The surface this binder covers is a patch of helix and neighbouring loops on a HEPN domain-containing protein from Betaproteobacteria, where charged side chains mingle with hydrophobic ones. The binder is a nanobody, numbered sequentially along its chain rather than by an antibody scheme. All structures and changes in binding described here come from computation, with no laboratory measurement.

Target: MTDEAKFNRFSIALKDFEKAKAFLAEAKNQQYGGLIHEALVFSAIICYFRPFTHNEKDPNSAAAPKLELSDFAPLSPDELCIHEICKELRNKALAHAEIKHHPTRLDRETGLISSAIFSLVGRAPDLEGLSELICKFIKQCHNKRADYVHAVRAP

Starting nanobody: QVQLVESGGGLVQAGGSLRLSCVVSGSVTRVIRMGWYRQAPGKQRELVAAIQPSGNTNYVDSVKGRFTISKDNAKKTVYLQMNSLKPEDTADYFCNLAQLSGGLKEVWGQGTQVTVSS

Co-folded model of the target and the binder:
Amino acid sequence: MTDEAKFNRFSIALKDFEKAKAFLAEAKNQQYGGLIHEALVFSAIICYFRPFTHNEKDPNSAAAPKLELSDFAPLSPDELCIHEICKELRNKALAHAEIKHHPTRLDRETGLISSAIFSLVGRAPDLEGLSELICKFIKQCHNKRADYVHAVRAP
Amino acid sequence: QVQLVESGGGLVQAGGSLRLSCVVSGSVTRVIRMGWYRQAPGKQRELVAAIQPSGNTNYVDSVKGRFTISKDNAKKTVYLQMNSLKPEDTADYFCNLAQLSGGLKEVWGQGTQVTVSS
């Protein structure tokens, strides 16, 4: 991997992490469990996890492989749990987008109509913890990419 | 194999109080969150309050300042203290547990009815 590609993998990730941080910050201004709050939490989770799923796009540009957790300092058990929850919620959200019609089922014992309504807010990780984790990754991305800044400066 | 059993529902006058309990039985894995949901007749089930393993809590605006979610880890129990009850709080209340167990999984209780008379 070229020094330019190493610089760009962290720079691309920084853009996604900064967006995720911004979405979480705005979510704090919204009604918990409301439509806008849920949309912002969804957007934050998608942006947060994208660096760990992003593949190289162009072999002649600064395209870089996805990040791995091993690219960063070890996570605490709580931080790893947050990361895994985000992974699962992203995967469930993508599965719901591909299966648009879920069967509605009447629960005969309770008389409740169950539906396959996916709600991120009820399943989201500790958002304060996620915000802190994102800040740690942002700082580490800045530090790690500083080693390669020469590759993107004009002579 | 995880089961949730709610209790503490009933009929109460507006302005009154109730305390709901949710007892967790069985082997739980990495708990992400527990919460209370409610479903009024003809409406969709909605989140009311959530509590994280860290102790952090969140409430929907309609119950902030009136309801308090708490937990007792030793008793494997989550509580919802409901004060200043209003007729619009009338619903079936359901306990929910989200956990990581080979993926994100949720468990629901059978619910407990709360009826607030005017």

Each variant is built on and compared with the template, the best design so far. Mutations are always in the nanobody.

Q: What happens with N58G in CDR2 and E106D in CDR3?

A: The variant is predicted to bind worse. In the template, N58 rests against target Y32 and E106 forms a salt bridge with target R123. Both side chains shrink, but the variant cannot be placed reliably, so neither can be singled out.

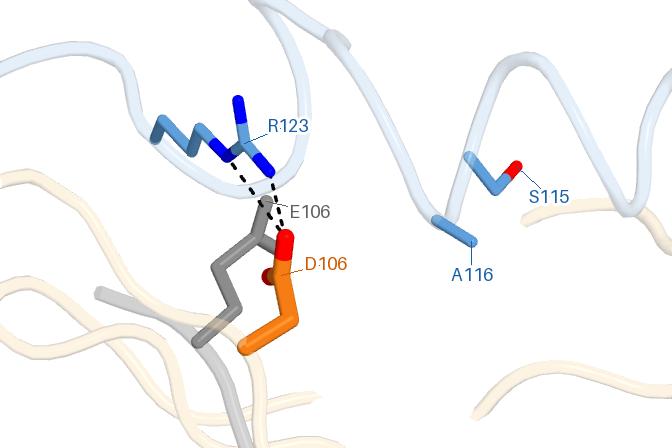
E106D beside target S115, A116 and R123, with the old side chain gray, the new one orange and target residues blue. Here and below, any dashes link polar atoms that lie close in one sampled model; only those that persist from model to model count as bonds in the text.

Q: How does N58G fare alongside Q52N, also in CDR2?

A: This is a far poorer predicted binder. Q52 lies against target D126, so shortening it while removing the side chain at 58 may cost CDR2 its support. With the binding position uncertain, that remains a guess.

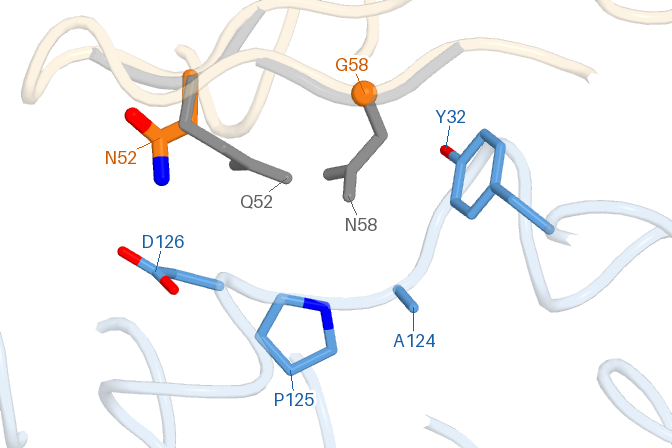
Q52N and N58G laid onto the earlier design's pose, near target Y32, A124, P125 and D126.

Q: What does R33Y do in CDR1?

A: Predicted binding gets worse. R33 touches target G122 and hydrogen-bonds to its backbone. A rigid ring may fit poorly there, though no dependable model of the complex shows this.

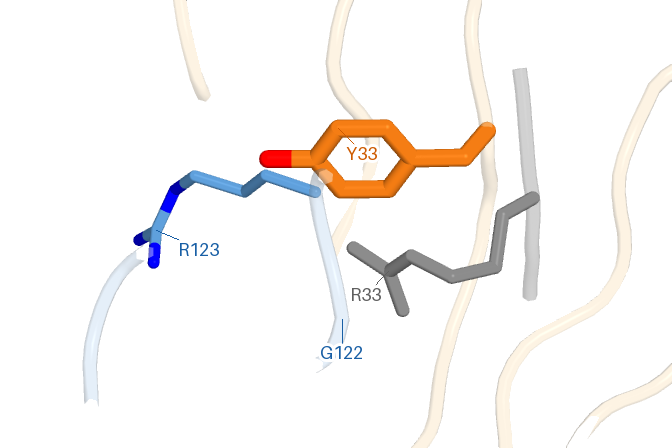
R33Y next to target G122 and R123.

Q: What about I32L in CDR1 with L104I in CDR3?

A: The pair makes a poorer predicted binder. I32 contacts target I85, while L104 nestles among target E88, L89, K92 and R123. These swaps change only branching, hinting that shape matters, but the variant's placement is too uncertain to say where.

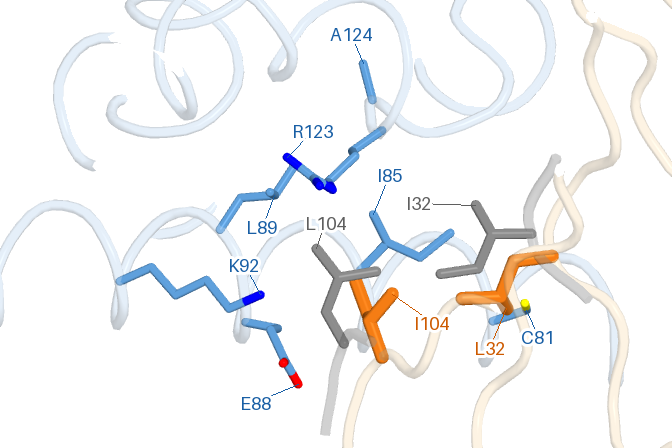
I32L and L104I near target C81, I85, E88, L89, K92 and R123.

Q: What if E106D is paired with A98Y in CDR3?

A: The variant is predicted to bind far better and becomes the template. A98 made no lasting contact, whereas Y98 lies against target R123 and hydrogen-bonds to its backbone. D106 keeps the salt bridge. Tyrosine suits arginine, offering both a flat face and a polar tip, though this variant cannot divide the credit. Meanwhile, the nanobody's R33 now sits near R123, positive beside positive.

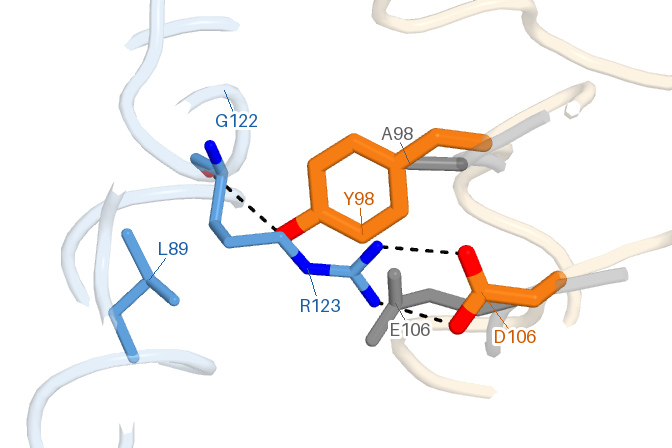
A98Y and E106D with target L89, G122 and R123.

Q: What follows from N58Q together with the reversion D106E?

A: A far poorer predicted binder results. Q58 still touches target Y32 and E106 still pairs with target R123, but Y98 loses its backbone hydrogen bond. Either longer side chain might nudge the interface out of register.

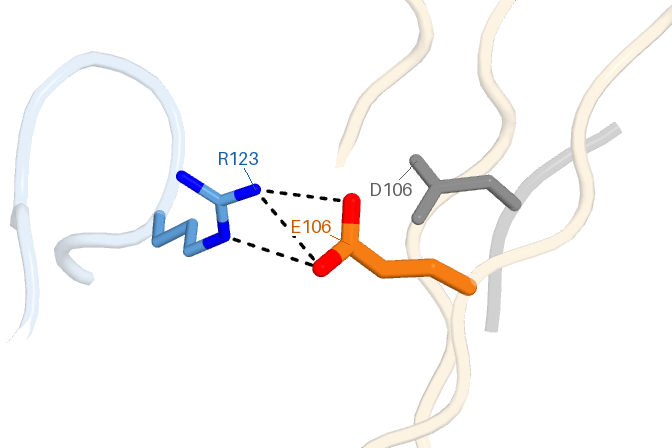
D106E beside target R123.

Q: How does L104I do by itself?

A: It is predicted to bind much worse. Leucine reaches target E88, L89 and K92, while isoleucine keeps E88 and trades the others for I85. Branching nearer the backbone seems to suit this helical surface poorly.

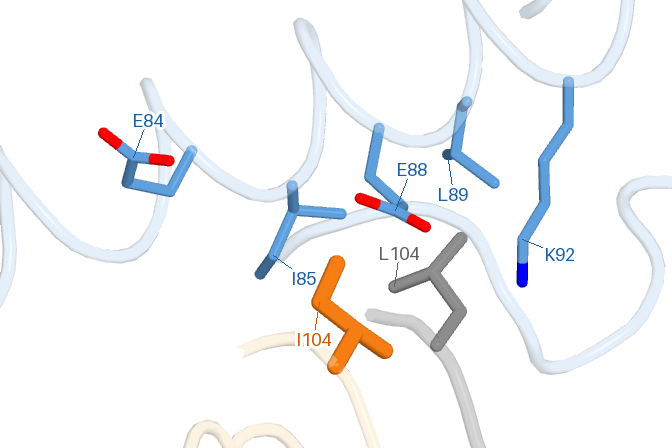
L104I among target E84, I85, E88, L89 and K92.

Q: What is the effect of Y98V?

A: Predicted binding falls sharply. Valine only grazes target R123 and has no hydroxyl to offer its backbone, and L104 also slips off target K92. Since D106 is still present, this supports a role for the tyrosine itself.

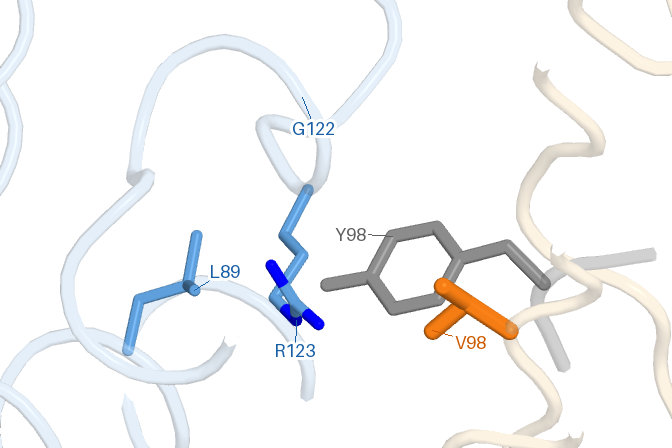
Y98V near target L89, G122 and R123.

Q: And L104I combined with its CDR3 neighbour Q99L?

A: This variant is a much poorer predicted binder. Position 99 has no stable contact before or after, and I104 holds only target E88, losing L89 and K92. L104I, already costly alone, could account for the result.

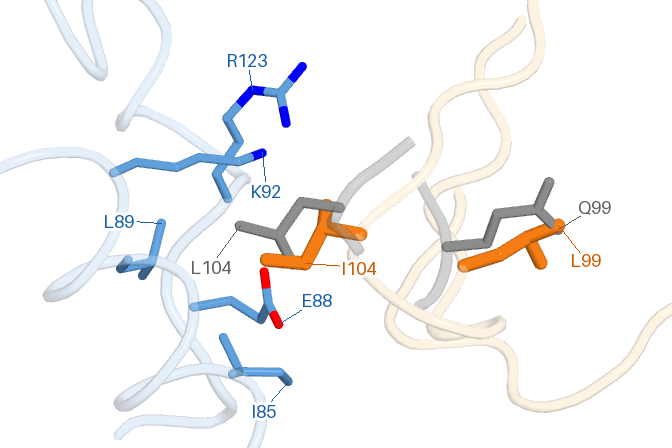
L104I and Q99L with target I85, E88, L89, K92 and R123.

Q: Where does N58M lead?

A: To far worse predicted binding. Methionine rests on target Y32 just as asparagine does, so the contacts do not explain the drop.

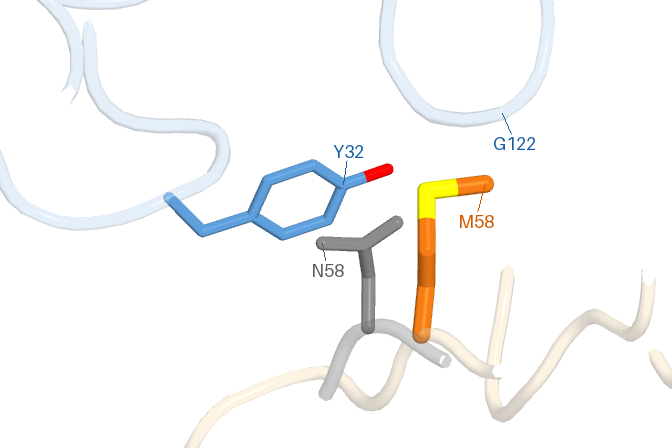
N58M near target Y32 and G122.

Q: What happens when CDR2 takes Q52Y and N58E?

A: The result is a better predicted binder and the new template. Y52 keeps the contact with target D126 and adds P125, plausibly because aromatic rings sit well on proline. E58 stays against target Y32, and the nanobody's N56 now also packs against D126. Neither mutation's share is isolated.

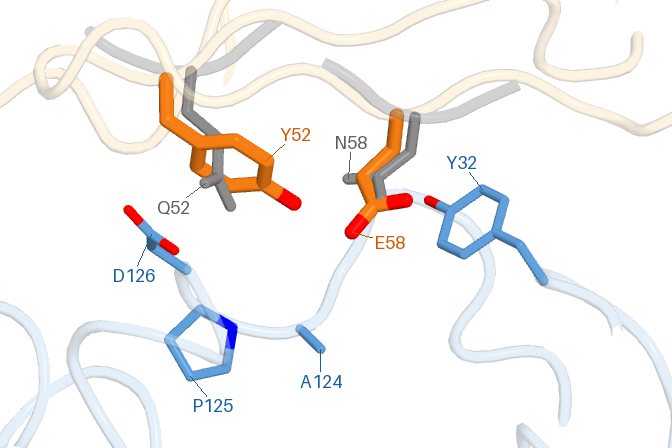
Q52Y and N58E with target Y32, A124, P125 and D126.

Q: What does N96Y in CDR3 bring?

A: The variant is predicted to bind far worse. N96 only brushes target R123, and tyrosine merely skims G122 and R123. E58 gains a hydrogen bond to target Y32, so the contacts offer no clear cause, though the ring may crowd its neighbours.

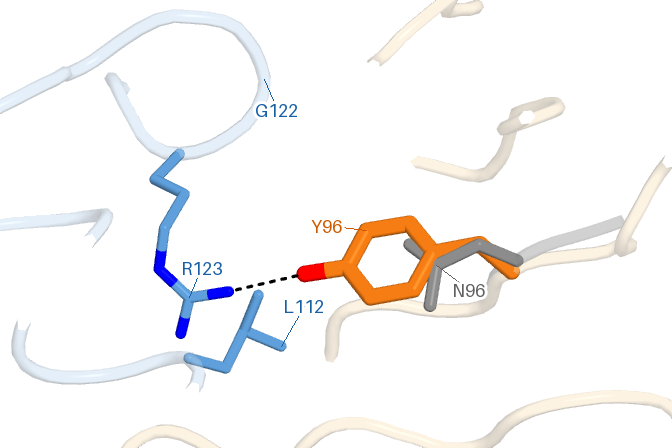
N96Y near target L112, G122 and R123.

Q: How about S54Y in CDR2 with L104V?

A: Together they give a far poorer predicted binder, with no reliable placement. The template's S54 hydrogen-bonds to target D126, and its L104 spans target E88, L89 and K92. Bulk at 54 or lost reach at 104 could be responsible.

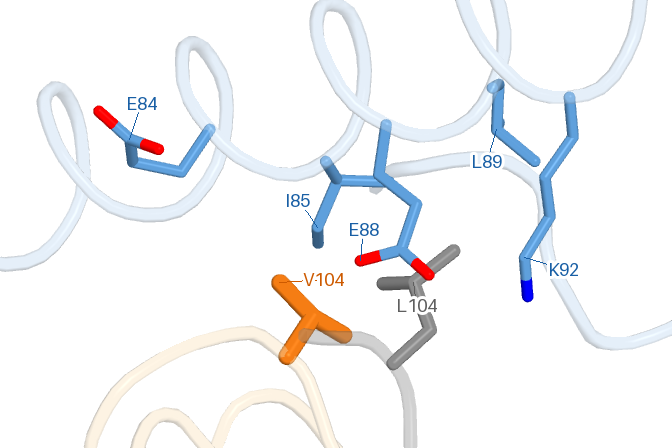
L104V among target E84, I85, E88, L89 and K92.

Q: What comes of R33N?

A: It is predicted to bind better and becomes the template. N33 keeps the hydrogen bond to the backbone of target G122 without putting a positive charge beside target R123. Elsewhere, framework Y37 gains a hydrogen bond to R123, framework L47 reaches G122, and Y52 bonds to the backbone of target A124. A small neutral side chain probably lets this loop settle closer, which the bulky tyrosine tried earlier may not allow.

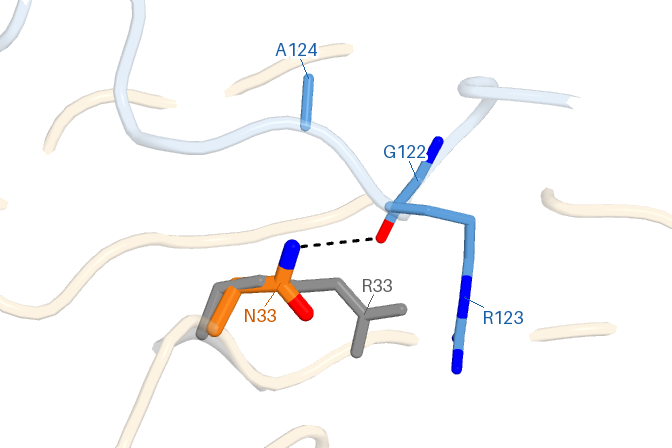
R33N with target G122, R123 and A124.

Q: What does Y52F change?

A: Predicted binding is about the same, and the template stays. Phenylalanine loses the hydrogen bond to target A124 but still covers P125 and D126, while E58 gains a bond to target Y32. The hydroxyl appears dispensable, or its loss is offset.

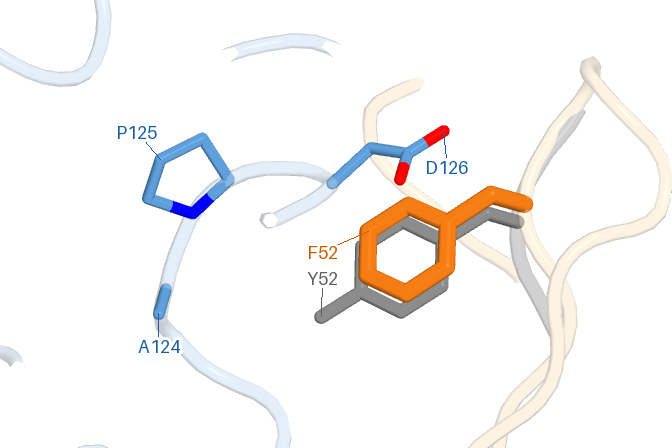
Y52F beside target A124, P125 and D126.

The best design overall carries R33N, Q52Y, N58E, A98Y and E106D. It is a far better predicted binder than the start, with a confidently modelled interface.

Final nanobody: QVQLVESGGGLVQAGGSLRLSCVVSGSVTRVINMGWYRQAPGKQRELVAAIYPSGNTEYVDSVKGRFTISKDNAKKTVYLQMNSLKPEDTADYFCNLYQLSGGLKDVWGQGTQVTVSS

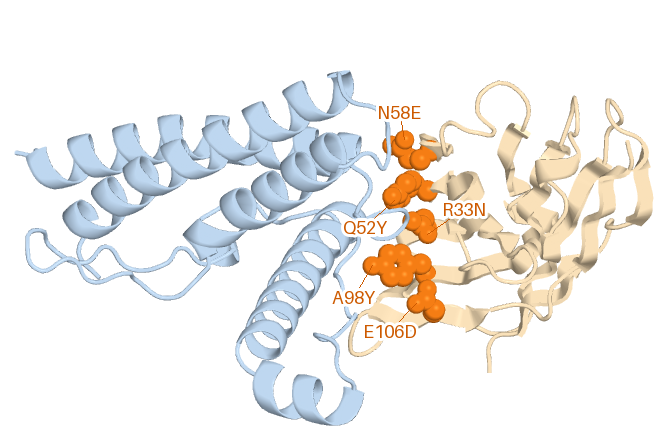
The whole final complex, with the target pale blue, the binder pale orange and side chains that differ from the start as orange spheres.

The predictions favor a binder that surrounds the target loop from G122 to D126. Around R123, that means tyrosine at nanobody position 98, aspartate at 106 and framework Y37, with small, neutral asparagine at 33 bonding to the G122 backbone. An aromatic ring at 52 covers target P125, while S54 and N56 hydrogen-bond to D126. On the helix, leucine is favored at 104 against target E88 and L89, with I32 on I85 and L100 on E84. Nanobody L47 and E58 meet target Y32, although glutamate's own contribution is unresolved.

The predictions argue against arginine or tyrosine at 33, methionine at 58, tyrosine at 96, valine at 98 and isoleucine at 104. Glycine or glutamine at 58, asparagine at 52, tyrosine at 54 and valine at 104 also appear in poorer predicted binders, but only alongside other mutations.